The target is Coenzyme Q-binding protein COQ10 START domain-containing protein, from unclassified Gammaproteobacteria.

Target sequence: MREVRRSALVSYTALQMFDLVADVERYPEFLPWCSGASVIEREGEHVIARLALARGRTRAEFTTRNRLVTGEFLEMHLVEGPFTMLDGRWDFRQIGGSGSRVELLMRFETRSSLAGLLLGPTFESICNQLVDAFVRRARSVYV

Starting minibinder sequence: DLFDAIKEKYGYDVIAYPEDEDGLRIYDVRNLKTGKRYRFISALSEAAFKRLLEDFIKQEQEEEEQ

Structure prediction before any mutation:
């Protein structure tokens, strides 16, 4: 099992950062590994999202069921994909009047196969860079 | 050192790493009383990060007192 934990302190509100992470369909605009992103279903607090990953020769698609509480957190649970498990959570915490803490925790395990051996390190690298990518996205979106 | 005041006033130790190509910097932060550790990335200047970190620390200390 692999685990990634990353945090940032930013001068954007918790809601501002939440909105970027929740807007799954825009991920291909700024995440180089993301070759596709779609929302399959929206129902109440839950969103079913499918992401396509392409990096080097590695390709994968996976579907998660996400639970969103606006401005507070986004949880992700595996529905379908090349993983035996995948659980993620974004937490957003207001800091002072105009800043926030953003934290990502990802835990996952890929299938025991040649494809899984290639995917594991690639997905871990991608996850280690996710918070960085959203910090950069915030700078470009919230000028 | 910019973060010496943070250590003296709040008991938090801060190590700031060099800025990367994109202007992002890693900060390792440790509460010396509790041993809690944090690793933050930030695009803020060190001065702006210090100010936001002070707000973060104050909020953490209020939670610890509850």
């Amino acid at each position: 099992m692999r685990e990634v934990r990353r945090s940032a302190l930013v001068s954007y509100t918790a809601l501002q950062m939440f909105d970027l992470v929740a807007d799954v369909e825009r991920y291909p605009e700024f995440l180089p590994w993301c070759s596709g992103a779609s929302v399959i279903e929206r129902e109440g607090e839950h969103v079913i999202a499918r992401l396509a990953l392409a990096r080097g020769r590695t390709r994968a698609e996976f579907t998660t069921r996400n639970r969103l509480v606006t401005g507070e957190f986004l949880e992700m649970h595996l529905v379908e994909g090349p993983f035996t498990m995948l659980d993620g959570r974004w937490d957003f915490r207001q800091i002072g009047g105009s800043g926030s803490r953003v934290e990502l925790l990802m835990r996952f395990e890929t299938r025991s196969s040649l494809a899984g051996l290639l995917l594991g390190p690639t997905f871990e690298s991608i996850c280690n860079q996710l918070v960085d990518a959203f910090v950069r996205r915030a700078r470009s979106v919230y000028v | 050192d910019l973060f010496d005041a943070i250590k003296e006033k709040y008991g938090y130790d801060v190590i700031a790493y060099p800025e990367d190509e994109d202007g992002l910097r890693i900060y390792d932060v440790r509460n010396l009383k509790t041993g809690k550790r944090y690793r933050f990335i930030s695009a803020l200047s060190e001065a702006a990060f210090k100010r936001l970190l002070e707000d973060f620390i104050k909020q953490e200390q209020e939670e610890e007192e509850q």

All structures and binding effects here are model predictions, and none should be taken as an experimental result.

## Trial 1

The binder's Leu24 rests against target Asp132, and its Phe40 against Ser7, Ala8, Leu9 and Arg101. Its Asp55 grazes target Ile95 and Gly96, and Glu60 forms a salt bridge with Arg93. Can you tell me, please, whether predicted binding gets worse or better with Leu24→Ala + Phe40→Tyr + Asp55→Tyr + Glu60→Pro?

Much worse, most likely, so the starting design remains the parent sequence, the best so far. The variant cannot be placed reliably. Proline may disrupt the helix at 60, but no change is isolated.

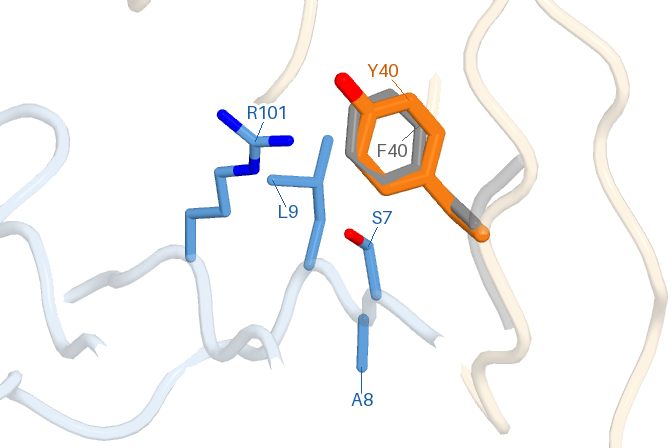
Phe40→Tyr, overlaid on the earlier pose, with the old side chain gray, the new one orange and target Ser7, Ala8, Leu9 and Arg101 blue. The close-ups each come from a single predicted structure, whose polar contacts are dashed; the discussion ignores those that don't recur across predictions.

## Trial 2

Binder Phe40 covers target residues 7–9 and Arg101, while Gln59 touches Ile95 and hydrogen-bonds to the backbone of Gln94 and Gly96. Does Phe40→Leu + Gln59→Pro sacrifice binding strength?

No, predicted strength is roughly preserved, and the parent sequence stays. Leu40 keeps target Ser7 and Leu9, Pro59 only brushes Arg93, and binder Glu63 loses its salt bridge. Binder Phe56 now reaches target Arg101, perhaps compensating.

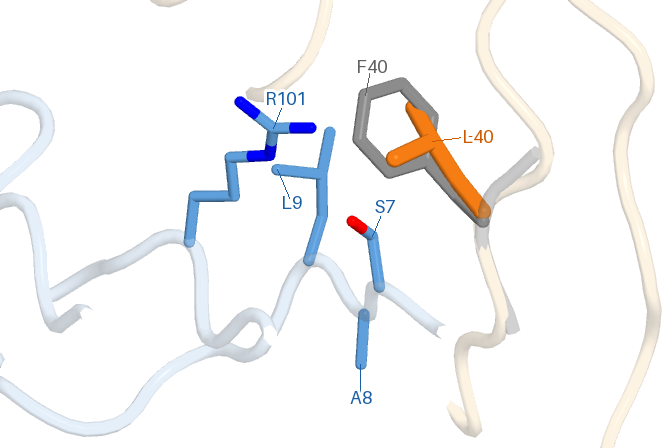
Phe40→Leu with target Ser7, Ala8, Leu9 and Arg101.

## Trial 3

Binder Ser42, on the third strand, hydrogen-bonds to the backbone of target Leu9, and Glu63 pairs with target Arg93. Does the Ser42→Thr + Glu63→Gly variant bind less well than the parent sequence?

Yes, less well in the prediction, and it is dropped. No dependable pose emerges. Threonine's extra methyl may crowd the strand, or glycine may loosen the helix.

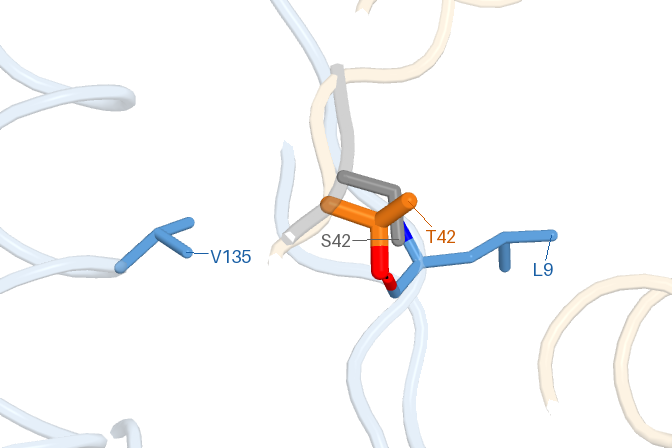
Ser42→Thr with target Leu9 and Val135.

## Trial 4

Binder Leu44 sits in a loop, skimming target Leu9 and Ser11. True or false: the Leu44→Val variant would outperform the parent sequence in binding.

True, it is predicted to, and the change is kept. Val44 skims only Ser11, while binder Ile41 loses target Ala8 and binder Leu52 loses Ile95. These contacts do not explain the gain.

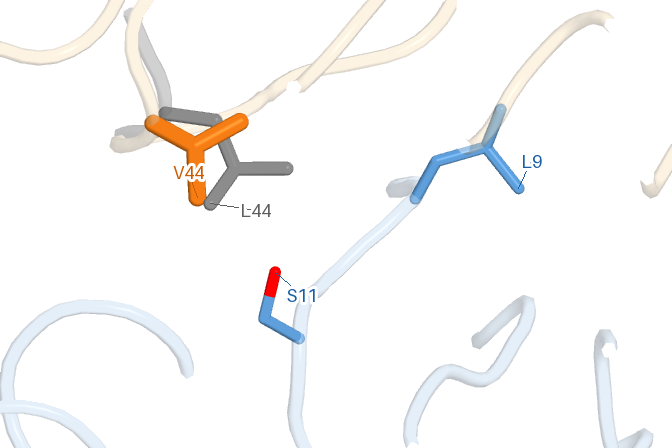
Leu44→Val with target Leu9 and Ser11.

## Trial 5

The binder's loop residue Asp22 lies against target Arg136, forms a salt bridge with it, and makes a backbone hydrogen bond to Arg139. Does Asp22→Glu reduce binding?

No, modelled binding holds about level, and Asp22 stays. Glutamate keeps these interactions, and binder Ile41 regains target Ala8. The site apparently accepts either length of acid.

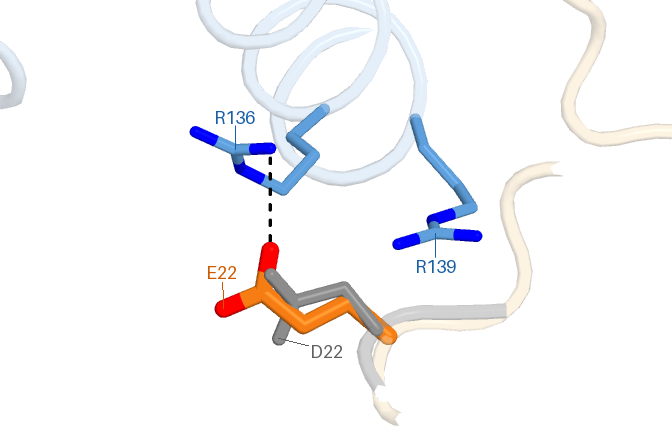
Asp22→Glu with target Arg136 and Arg139.

## Trial 6

Leu52, on the binder's second helix, nestles against target Leu9 and Val10. I'm sorry to bother you, but could you say whether Leu52→Val is favourable for binding?

No, it is predicted to be unfavourable and is discarded. Val52 touches target Leu9 and Ser11 but loses Val10. The shorter side chain probably fits this hydrophobic patch less well, and valine is also a poorer helix former.

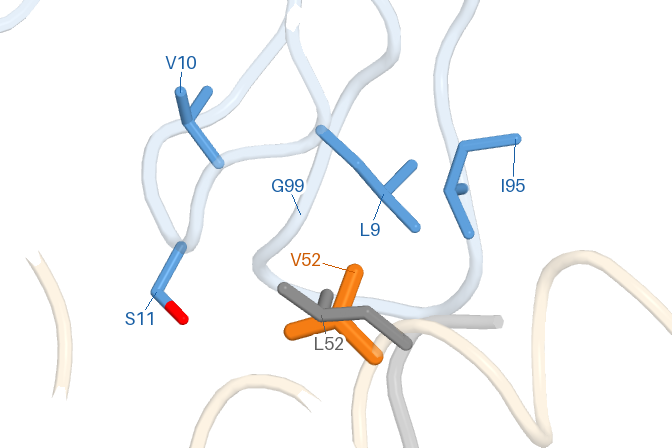
Leu52→Val with target Leu9, Val10, Ser11, Ile95 and Gly99.

## Trial 7

Binder Asp22 still pairs with target Arg136 and hydrogen-bonds to Arg139. Can you tell me whether predicted binding gets worse or better with Asp22→His?

Much better, most likely, and this becomes the parent sequence. His22 gives up the salt bridge but keeps the Arg136 contact and the backbone hydrogen bond. Binder Ile41 trades target Asp132 for Ala8. Histidine may lie well against arginine, or ease repulsion in an acidic loop near target Asp132, though neither clearly explains so large a gain.

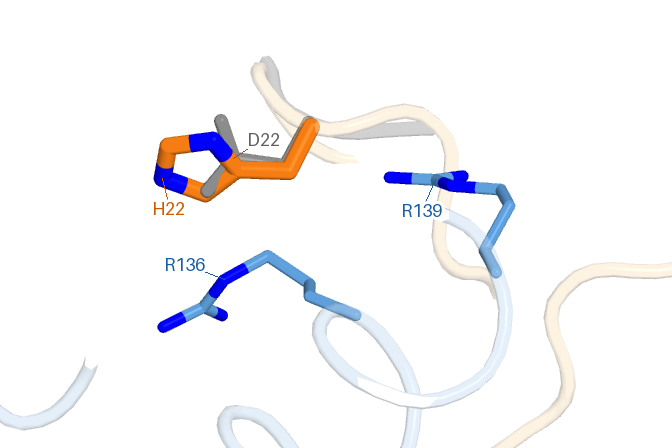
Asp22→His with target Arg136 and Arg139.

## Trial 8

Binder Ile41 pairs backbone to backbone with target Ser7 and Leu9 and touches Ala8 and Val131. Binder Ala43 only grazes Val135 and Arg139. Does Ile41→Val + Ala43→Pro sacrifice binding strength?

No, computed strength improves, and both are carried forward. Val41 preserves the strand pairing and touches Asp132 instead of Val131. Pro43 settles against target Val10 and Val135, while binder Leu53 loosens from Leu9. Proline may add hydrophobic contact and stiffen the loop, but the credit cannot be divided.

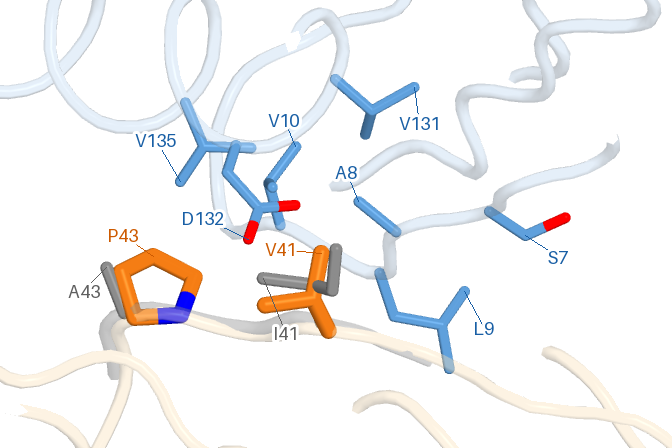
Ile41→Val + Ala43→Pro with target residues 7–10, Val131, Asp132 and Val135.

## Trial 9

Binder Asp1 and Asp13 have no lasting target contact, Arg39 brushes target Ser7, and Leu53 brushes Leu9. Does the Asp1→Ser + Asp13→Ala + Arg39→Gln + Leu53→Ala variant bind less well than the parent sequence?

No, it is predicted to bind better, and all four are kept. Ser1 and Ala13 stay clear, Gln39 grazes target Arg6 and Ser7, and Ala53 grazes Leu9. Removing positive charge near Arg6 could help, but the contacts offer no clear explanation.

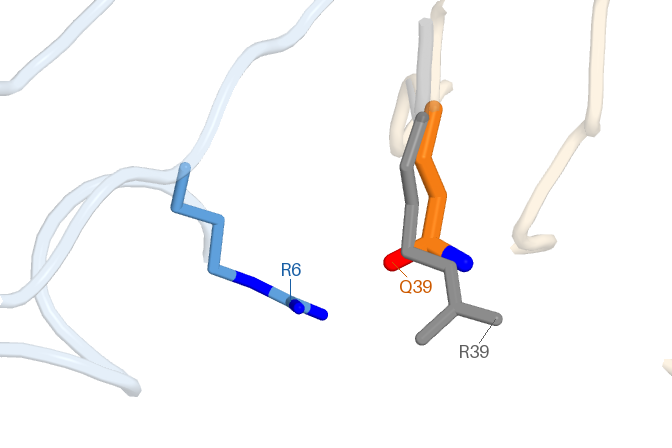
Arg39→Gln with target Arg6.

## Trial 10

Binder Ser42 hydrogen-bonds to the backbone of target Leu9. True or false: the Ser42→Val variant would outperform the parent sequence.

False, it is predicted to fall far short and is dropped. Val42 loses that bond and only skims Leu9 and Ser11. The strand seems to slip: binder Gln39 now pairs with target Leu9, Tyr38 reaches Arg101, and Phe40 leaves Ser7. Since the threonine variant also fares worse, the site probably wants both a hydroxyl and a small, unbranched shape.

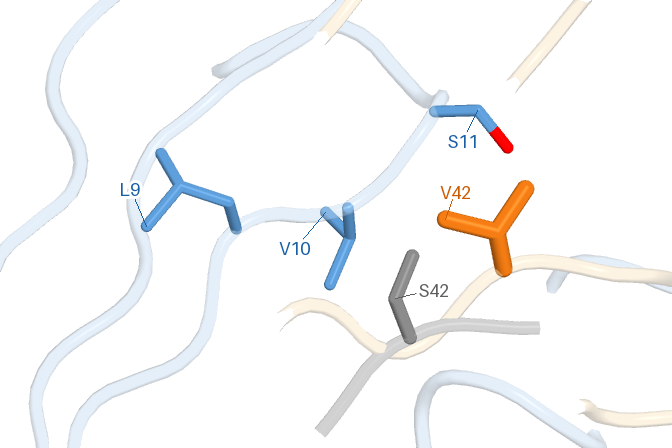
Ser42→Val with target Leu9, Val10 and Ser11.

## Trial 11

Binder Glu63 forms a salt bridge with target Arg93, while Tyr12, Glu46 and Arg51 make no persistent target contact. Does Tyr12→Phe + Glu46→Leu + Arg51→Lys + Glu63→Ala reduce binding?

No, predicted binding roughly holds, and the parent sequence stays. None of the new residues engages the target, though binder Phe56 now touches Arg93. The bridge from 63 looks dispensable, which points further toward Thr42 as the problem in trial 3.

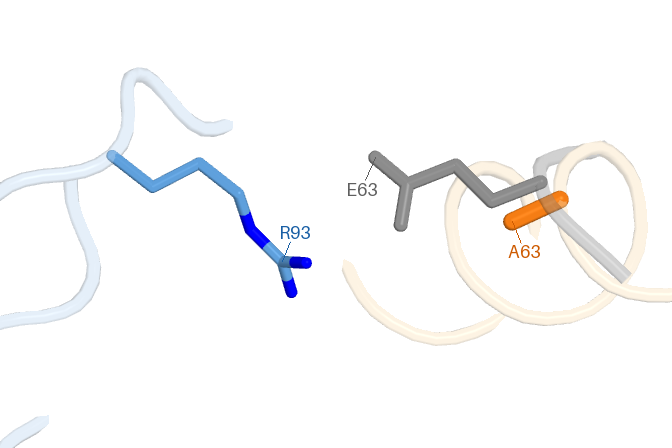
Glu63→Ala with target Arg93.

## Trial 12

Binder Leu52 fits against target Leu9 and Val10. Sorry to bother you, but is Leu52→Phe favourable for binding?

No, the prediction is strongly unfavourable, and Leu52 stays. The variant finds no trustworthy placement, perhaps because the rigid ring is too bulky. With valine also worse, this patch seems to select for leucine's size and shape.

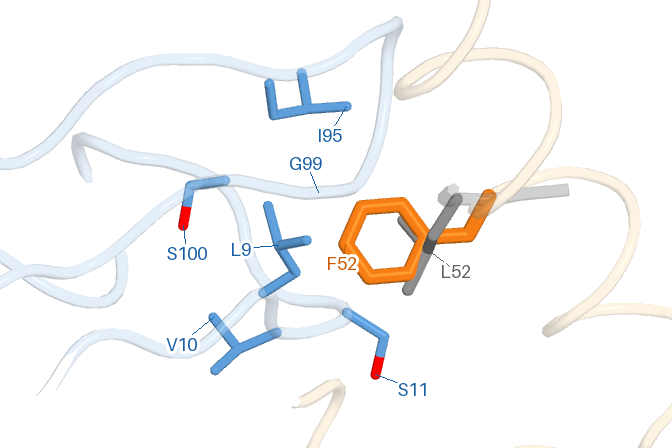
Leu52→Phe with target Leu9, Val10, Ser11, Ile95, Gly99 and Ser100.

## Trial 13

Neither Lys33, in a binder loop, nor Glu65, near the binder's end, keeps contact with the target. Can you tell me, please, whether predicted binding gets worse or better with Lys33→Arg + Glu65→Ala?

Most likely neither, and the pair is not adopted. Both new residues remain off the interface, which probably explains the tie.

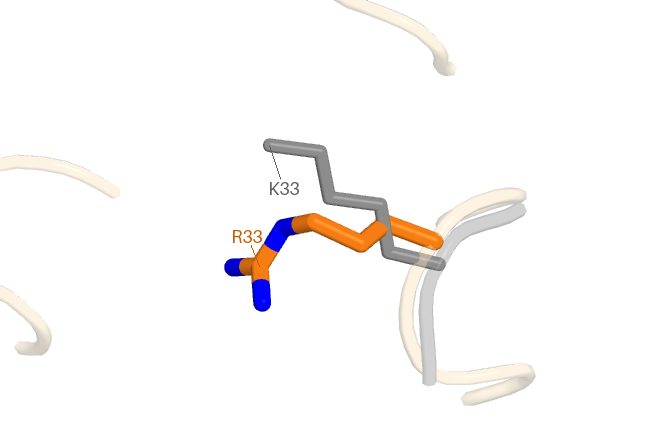
Lys33→Arg, with no target residue near enough to draw.

## Trial 14

Binder Gln39 lightly touches target Arg6 and Ser7. Does Gln39→Trp sacrifice binding strength?

No, expected strength is about the same, and Gln39 stays. Trp39 only brushes Ser7, so this strand position seems to have room for a large ring but little for it to grip.

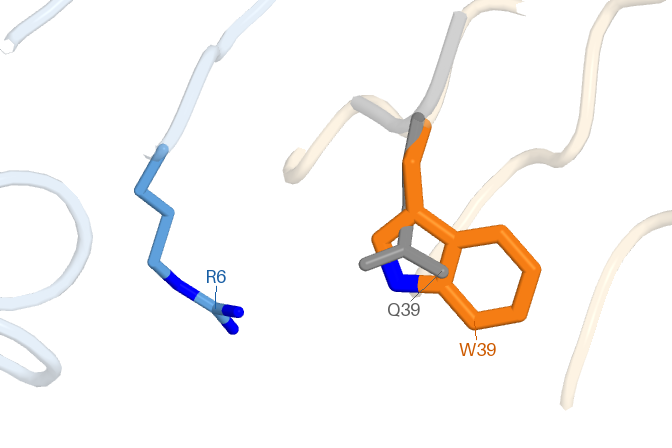
Gln39→Trp with target Arg6.

## Trial 15

Binder His22 engages target Arg136 and Arg139, while Gln59 touches Ile95 and hydrogen-bonds to the backbone of Gln94 and Gly96. Does the His22→Trp + Gln59→Tyr variant bind less well than the parent sequence?

Yes, far less well by prediction, so it is set aside. Trp22 keeps histidine's contacts, while Tyr59 retains Ile95 but exchanges glutamine's hydrogen bonds for one to target Arg93. The binder shifts, its Leu24 moving from Asp132 to Val135 and Arg139 and its Phe40 leaving Ser7. Trial 2 tolerates losing glutamine's bonds, so the bulk of either ring is a likelier cause.

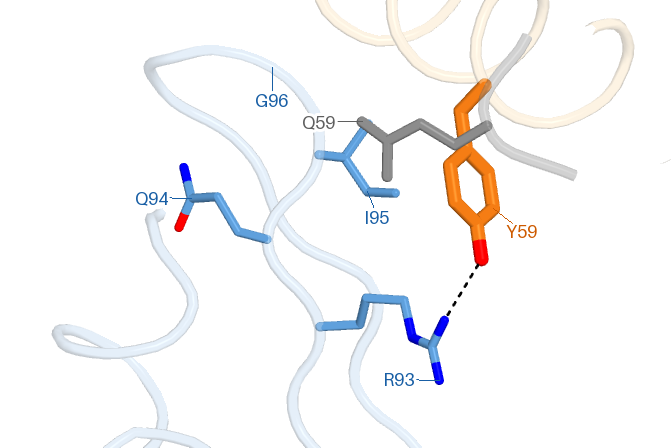
Gln59→Tyr with target Arg93, Gln94, Ile95 and Gly96.

## Trial 16

Binder Gly23 grazes target Arg139, Phe40 covers residues 7–9 and Arg101, Ala53 brushes Leu9, and Asp55 rests on Gly96. True or false: Gly23→Trp + Phe40→Ala + Ala53→Trp + Asp55→Trp would outperform the parent sequence.

False, it is predicted to do far worse and is dropped. No credible complex forms in the model. Alanine removes a central ring and the tryptophans may clash, but their effects cannot be separated.

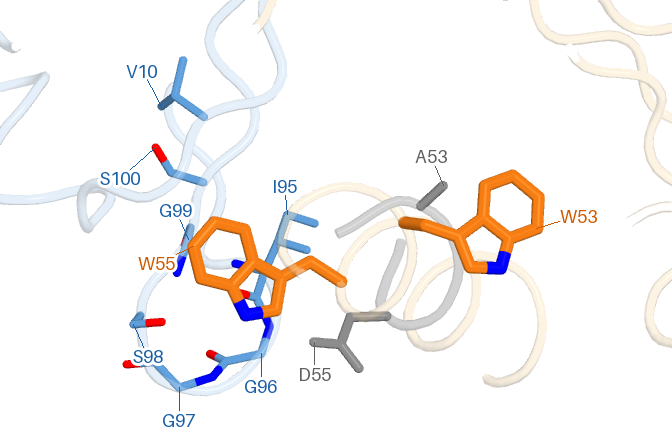
Asp55→Trp + Ala53→Trp, overlaid on the earlier pose, with target Val10 and residues 95–100.

## What does this target want?

The best design is that of trial 9, with a confidently modelled interface and far better predicted binding than the start. It carries Asp1→Ser + Asp13→Ala + Asp22→His + Arg39→Gln + Ile41→Val + Ala43→Pro + Leu44→Val + Leu53→Ala.

Final sequence: SLFDAIKEKYGYAVIAYPEDEHGLRIYDVRNLKTGKRYQFVSPVSEAAFKRLAEDFIKQEQEEEEQ

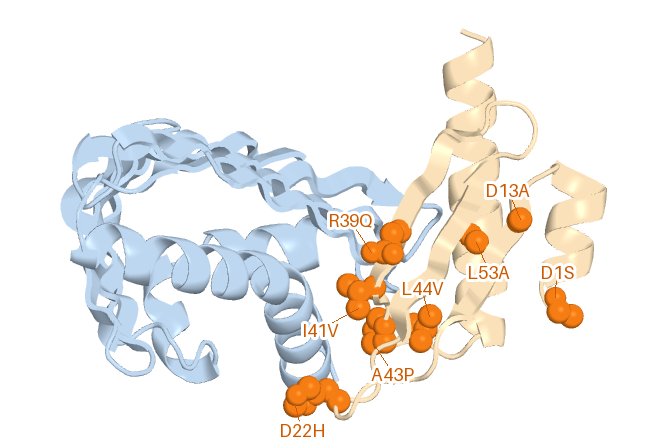
The final complex, with the target pale blue, the binder pale orange and side chains that differ from the start as orange spheres.

The predictions favour a binder strand paired with target residues 7–9, with a sizeable hydrophobic residue at 40, valine at 41 and serine at 42, followed by Pro43 against target Val10 and Val135, then Val44. On the binder's helix they favour Leu52, which joins Phe49 and Phe56 around target Leu9. Against target Arg136, histidine at 22 is preferred to either acid.

Binder Gln59, Glu60 and Glu63 meet target residues 93–96, though the bonds from 59 and 63 appear replaceable. The predictions argue against branching at 42 and against valine or phenylalanine at 52. Less certainly, since those changes come in groups, they discourage large new rings at 22, 23, 53, 55 and 59, tyrosine or alanine at 40, alanine at 24 and proline at 60.